Refining a nanobody against a HicB-like antitoxin

The target is a HicB-like antitoxin domain-containing protein from Chloroflexota, possibly a single domain of it: MGSVVAKRELVQRFEVVFEPDEDGGFHVYVPVLKGCHSWGATRAEARNQIREAIELWLETAREQGIPIPDRETVEVSSA

The starting nanobody, numbered sequentially like the target rather than by an antibody scheme, is: QVQLVESGGGVVQTGDSLMLSCTVSGHTSSILIMGWFRQTPRKQREFVAAISKYDGDTIYGNSVKGRFTVSRDNAKNMVYLRMNSLKPEDTAVYFCAVGGGVFVGDELVATLAYWGQGTQVTVSS

Computed backbone of the complex, before any changes:
């Protein structure tokens, strides 16, 4: 961790959703980050593209002062 | 490659409405953002409107907000610009453009890599 402004140099994790595109490839998006979408011809390409989109989204949101929604995982039993 | 063809331009009178269409063909699956720009002689190209392919979010330039509506038909690979209450100041060549980008709050950050040849709109007094 740096001694000045703490940069997010640690790995962050975001859940992403992959949807097969009707015309081929994968549409991929980040539910918690409204407006963050991408596409790739393969799952691996789509993963790389959404990573870049997330980075751009976060940089833009930081400049605008837009907070990222707080998230956590809650276990539930199926009944 | 992606090809874009605009249509629907013409000569109209102040106060008229007009709808522009843009047919998008080729490798359309990678398109995330579809937009409209306009150009007058001796001026920089002006942003008019854009729409997100997947979630339909829109953004408008200040000079057209409330008068123009951008929409898309993903099944037909088309994007539209409905222009109401046209003014002489709307006279321009209108370009369709598509590419990648993200919407963040009220802002669009986009790289529009593919552009059409444009269609002329002329609004008479």
């Amino acid at each position: 961790m740096g001694s000045v402004v703490a940069k997010r140099e640690l790995v962050q994790r975001f859940e992403v959703v992959f949807e097969p595109d009707e015309d081929g490839g994968f549409h991929v998006y980040v539910p918690v980050l409204k407006g963050c979408h991408s596409w790739g011809a393969t799952r691996a390409e789509a993963r790389n593209q959404i990573r870049e989109a997330i980075e751009l989204w976060l940089e833009t949101a930081r400049e605008q002062g837009i907070p990222i929604p707080d998230r956590e995982t809650v276990e539930v039993s199926s009944a | 490659q992606v090809q874009l063809v605009e249509s629907g331009g013409g000569v109209v009178q102040t106060g008229d409405s007009l709808m522009l269409s843009c047919t998008v063909s080729g490798h359309t699956s990678s398109i995330l953002i579809m937009g409209w720009f306009r150009q007058t002689p001796r001026k920089q190209r002006e942003f008019v409107a854009a729409i997100s392919k997947y979630d339909g979010d829109t953004i408008y330039g200040n000079s057209v907000k409330g008068r123009f509506t951008v929409s898309r038909d993903n099944a037909k690979n088309m994007v539209y610009l409905r222009m109401n209450s046209l003014k002489p100041e709307d006279t321009a060549v209108y370009f369709c453009a598509v590419g990648g980008g993200v919407f963040v709050g009220d802002e669009l950050v986009a790289t529009l890599a593919y552009w059409g040849q444009g269609t002329q709109v002329t609004v008479s007094s």

All structures and binding effects here are computed, and only experiments could confirm them.

What happens when the binder's CDR3 loop changes from F to N at position 103? Prediction: affinity falls. F103 hydrogen bonds through its backbone to the backbone of target G35 and to target W57, while the variant cannot be placed reliably. Asparagine has the same backbone groups, so the bonds alone do not explain the loss; the ring may help hold the loop in shape. The starting design remains the incumbent, the best design so far.

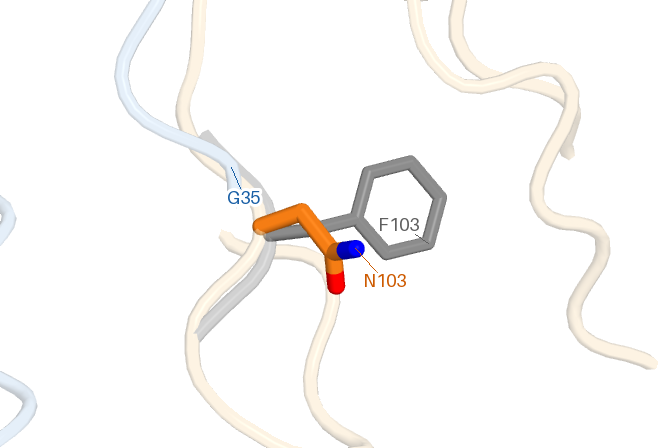
F to N at position 103 beside target G35, with the old side chain in gray, the new one in orange and target residues in blue. These views use one predicted model apiece and draw its polar contacts as dashes; a bond that most other predictions lack is treated as absent in the text.

How does the binder fare with S to E at position 29 in CDR1, plus V to F at 102 and G to I at 105 in CDR3? Prediction: the modelled interface deteriorates sharply, and the variant is dropped. In the incumbent, S29 rests on target W39, V102 nestles against target A53, L56 and W57, and G105 grazes target I66. Every replacement adds bulk, so crowding is plausible, but with no dependable pose none can be singled out.

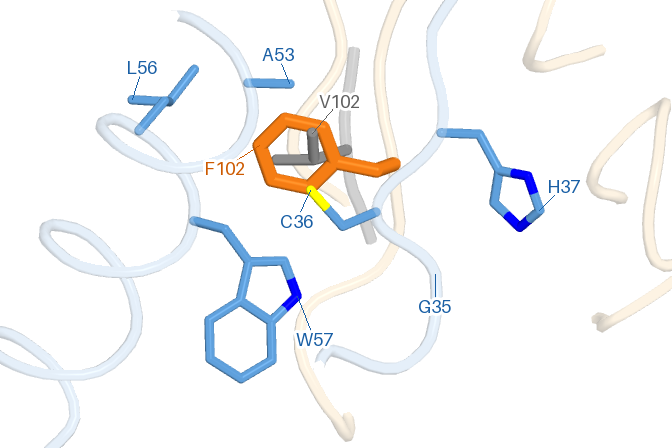
V to F at position 102, with target G35, C36, H37, A53, L56 and W57.

What about L to A at position 32 in CDR1, with F to L at 103 and V to Y at 109 in CDR3? Prediction: this is a far poorer predicted binder, and the incumbent stays. Binder L32 lies against target S38, and binder V109 against target L56 and T60. The variant shrinks the first, enlarges the second and removes the ring at 103. Its placement is uncertain, and any of these could be responsible.

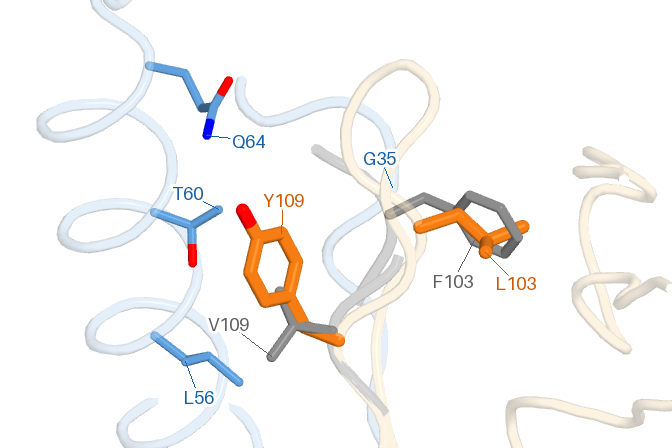
V to Y at position 109 and F to L at 103, laid onto the incumbent's pose, with target G35, L56, T60 and Q64.

What does V to L at position 104 in CDR3 do? Prediction: affinity falls steeply, so valine stays. Binder V104 sits against W57, T60 and A61 on a target helix, and no convincing pose emerges with leucine. Both residues are hydrophobic, which suggests that leucine's extra length or different branching fits this spot badly.

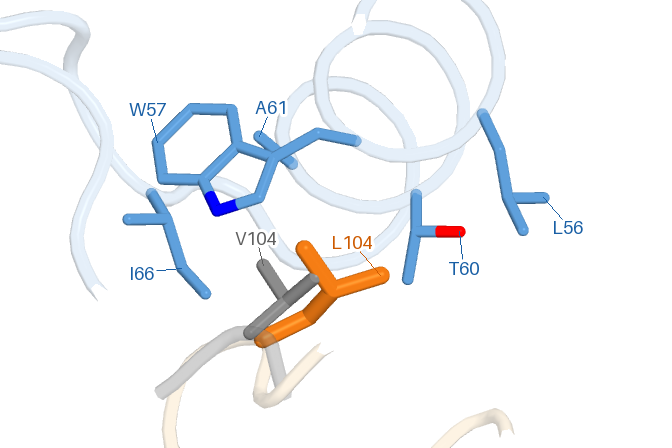
V to L at position 104, with target L56, W57, T60, A61 and I66.

What follows from S to N at position 29 together with Y to I at 54 in CDR2? Prediction: the effect is negative, and neither is kept. Binder S29 touches target W39, and binder Y54 leans on target H27. Isoleucine cannot offer histidine a flat aromatic partner, which may matter, but the pose is unresolved and the replacements are not tested separately.

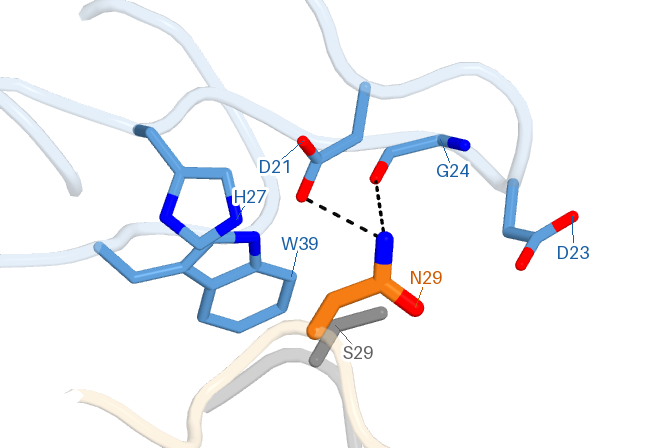
S to N at position 29, with target D21, D23, G24, H27 and W39.

How does CDR3 respond to V to I at position 104, E to A at 107 and L to E at 112? Prediction: the modelled interface deteriorates, leaving the incumbent in place. The variant enlarges V104 against the target helix, removes the side chain with which E107 hydrogen bonds to target Q64, and puts a charge at 112, which has no consistent target contact. No reliable pose shows which matters.

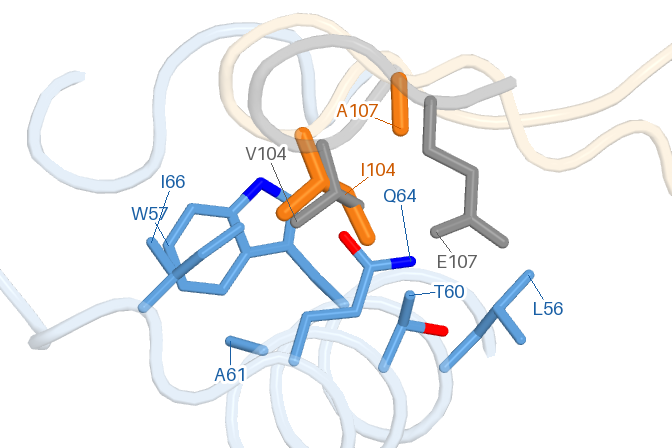
V to I at position 104 and E to A at 107, with target L56, W57, T60, A61, Q64 and I66.

What if the binder takes S to V at position 30 in CDR1, L to S at 32 and G to S at 105? Prediction: affinity drops a long way, and the variant is discarded. The original residues touch target W39, S38 and, faintly, I66, respectively. Serine at 32 offers less surface for packing, and losing glycine may constrain CDR3, but with the pose in doubt these remain guesses.

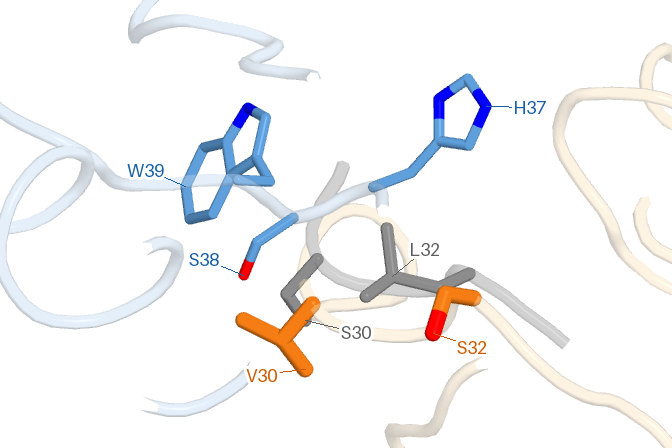
L to S at position 32 and S to V at 30, with target H37, S38 and W39.

What comes of V to Y at position 102 with E to S at 107? Prediction: the effect is strongly negative, so the incumbent holds. A large ring replaces the valine beside target A53, L56 and W57, while serine may be too short to reach target Q64. The variant finds no trustworthy position on the target, and the contributions cannot be separated.

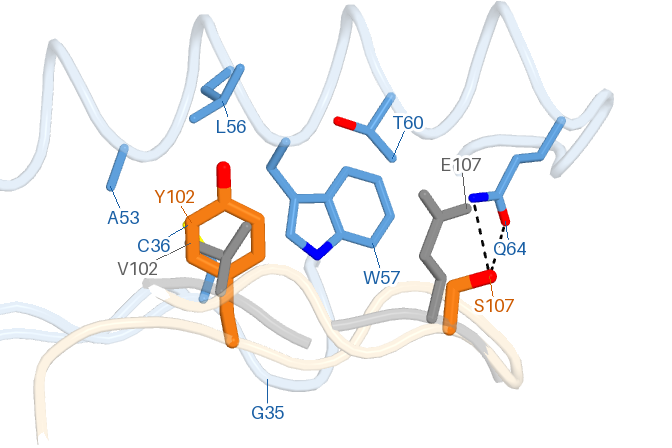
V to Y at position 102 and E to S at 107, with target G35, C36, A53, L56, W57, T60 and Q64.

What does V to I at position 104 do on its own? Prediction: it makes a poorer predicted binder, again without a settled pose, and is rejected. Isoleucine keeps valine's branching and adds just one carbon, so space beside target W57, T60 and A61 appears tight. This replacement could account for the loss in the earlier variant that contains it.

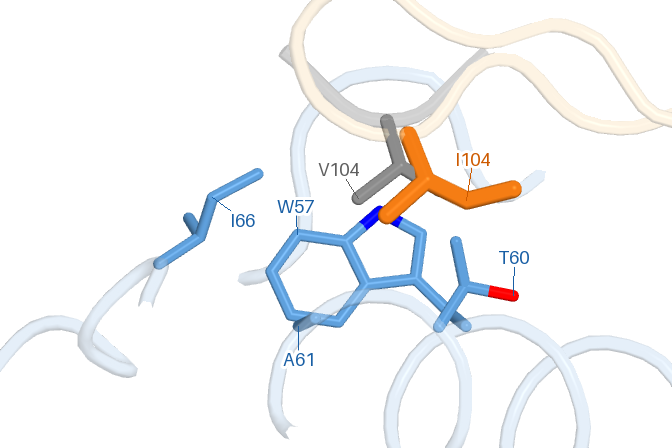
V to I at position 104, with target W57, T60, A61 and I66.

How does the binder fare with S to E at position 52 in CDR2 and D to P at 106 in CDR3? Prediction: affinity rises, and this variant becomes the incumbent. Neither original residue contacts the target consistently. Now E52 lies against target H37, and P106 brushes target I66. Elsewhere, binder S29 gains a hydrogen bond to the backbone of target D23, and binder K53 forms salt bridges with target D21 and D23. The longer side chain may help seat CDR2, and proline may stiffen CDR3, but the credit belongs to the pair.

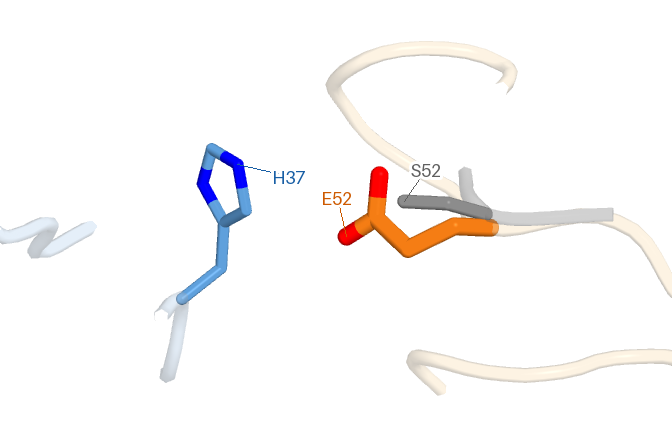
S to E at position 52, with target H37.

What is the effect of V to T at position 104? Prediction: the modelled interface deteriorates greatly, and valine is retained. Threonine still touches target W57 and T60 but loses target A61. It is nearly valine's shape, with a hydroxyl in place of a methyl. Taken with leucine and isoleucine, this suggests that the site needs a side chain both small and nonpolar.

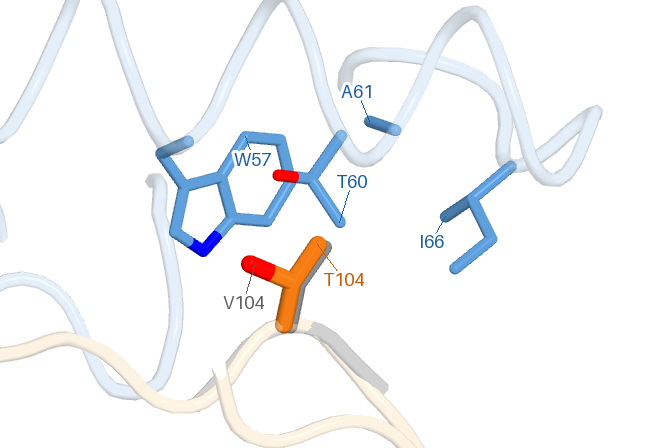
V to T at position 104, with target W57, T60, A61 and I66.

What about L to Q at position 32 with D to F at 55 in CDR2? Prediction: affinity falls heavily, and both are set aside. In the incumbent, L32 contacts target S38, while D55 touches and hydrogen bonds to target H37. Phenylalanine's side chain cannot make that bond, and glutamine turns a nonpolar contact polar. Either could explain why the variant has no well-defined pose.

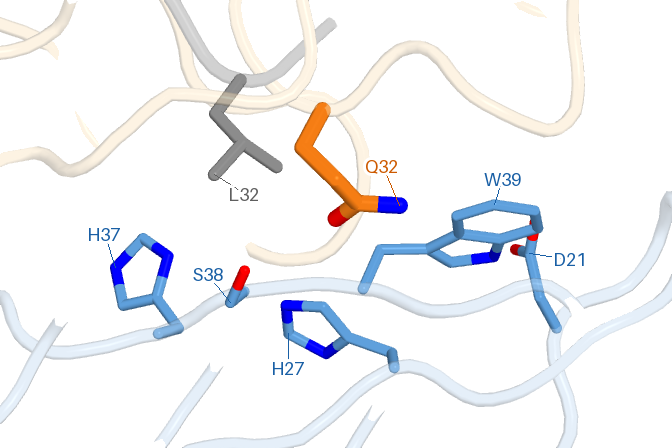
L to Q at position 32, with target D21, H27, H37, S38 and W39.

What happens with E to I at position 107? Prediction: this is a better predicted binder and the new incumbent. Binder E107 both touches and hydrogen bonds to target Q64; isoleucine gives up the bond and keeps the packing. A hydrogen bond that competes with water often adds little, so nonpolar contact with this helix may be worth more. The earlier losses with alanine or serine here involve other replacements and need not reflect the missing bond.

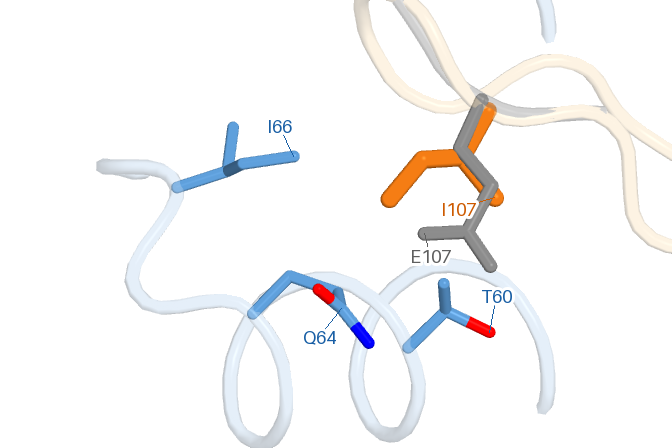
E to I at position 107, with target T60, Q64 and I66.

How does V to Y at position 102 combine with F to N at 103? Prediction: the effect is severely negative, and the incumbent is unchanged. These binder positions meet the target helix and target G35, and the variant cannot be positioned with any certainty. Asparagine at 103 is already unfavorable alone. Every variant with a ring at 102 fares badly, which hints at crowding, although none isolates that change.

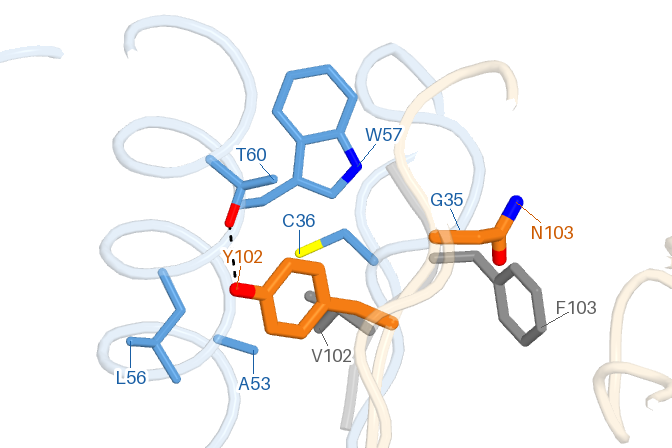
V to Y at position 102 and F to N at 103, with target G35, C36, A53, L56, W57 and T60.

What results from S to G at position 30, L to F at 32 and E to I at 52? Prediction: the modelled interface improves, and all three are carried forward. Where L32 touches only target S38, F32 spreads across H37, S38 and W39 on the target strand. Binder I52 keeps target H37 and adds G35, while G30 only skims target W39, perhaps leaving room for the new ring. Binder Y54 gains contact with target D21, though binder D55 stops packing against target H37 and binder V102 loses target W57. Broader nonpolar coverage of the strand is a plausible reason for the joint gain.

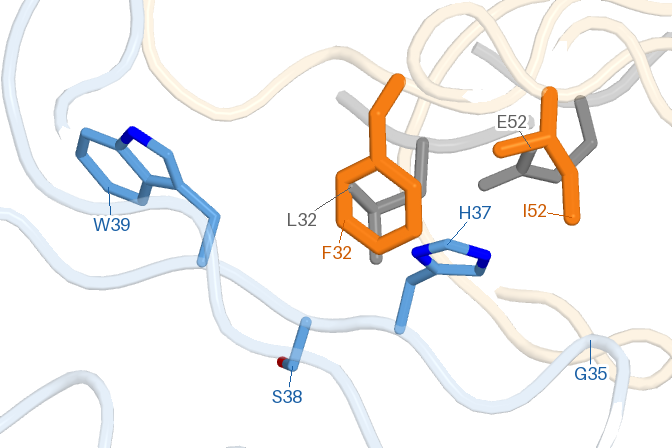
L to F at position 32 and E to I at 52, with target G35, H37, S38 and W39.

What does G to L at position 30 do? Prediction: affinity falls, so glycine stays. Leucine makes fuller contact with target W39, but binder F32 loses its own contact there, and binder S29 loses its hydrogen bond to the backbone of target D23. The added bulk seems to displace more useful interactions than it supplies.

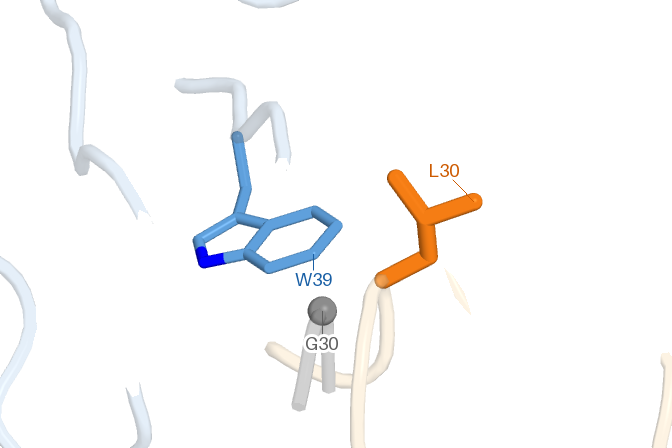
G to L at position 30, with target W39.

What is the effect of V to S at position 109? Prediction: affinity is essentially unchanged, and the incumbent keeps its valine. Serine still touches target L56 and trades packing against target T60 for a hydrogen bond to it. Binder V102 regains target W57, and binder V104 reaches target I66. These gains apparently balance the lost nonpolar surface.

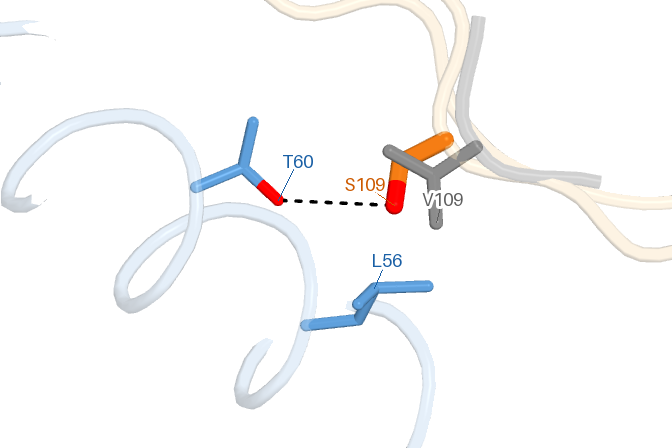
V to S at position 109, with target L56 and T60.

The best design overall carries S to G at position 30, L to F at 32, S to I at 52, D to P at 106 and E to I at 107. It is a far better predicted binder than the start, with a confidently modelled interface: QVQLVESGGGVVQTGDSLMLSCTVSGHTSGIFIMGWFRQTPRKQREFVAAIIKYDGDTIYGNSVKGRFTVSRDNAKNMVYLRMNSLKPEDTAVYFCAVGGGVFVGPILVATLAYWGQGTQVTVSS

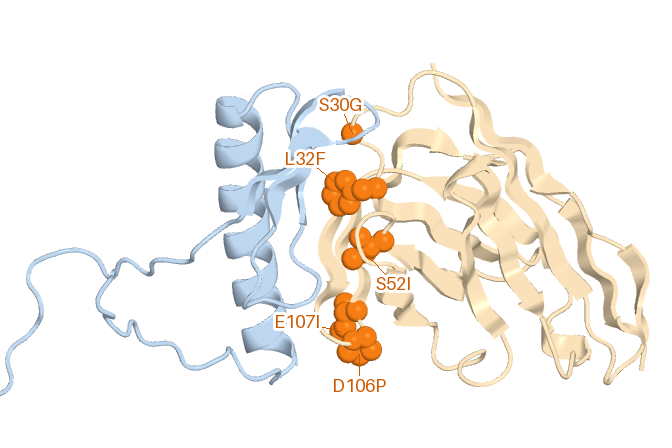
The whole final complex, with the target in pale blue, the binder in pale orange and the side chains that differ from the start as orange spheres.

Against the target helix, the predictions favor compact nonpolar side chains in CDR3. Binder V104, on target W57, T60 and A61, is the clearest case, since both larger and more polar replacements lower predicted affinity. They also favor keeping V102 against target C36, A53 and L56, and F103, whose backbone bonds to target G35 and W57. Isoleucine is preferred to glutamate at 107, beside target T60 and Q64, while 109 accepts valine or serine.

Along target G35 and H37 to W39, the predictions favor binder F32 and I52 with glycine at 30, supported as a group; proline at 106 likewise has support only as part of a pair. The best model surrounds this packing with polar contacts: binder S29 with the backbone of target D23, binder K53 with target D21 and D23, binder Y54 with target D21, binder D55 with target H37, and binder D57 with target K34. The predictions argue against leucine at 30, asparagine at 103 and departures from valine at 104, and, less certainly, against aromatic rings at 102.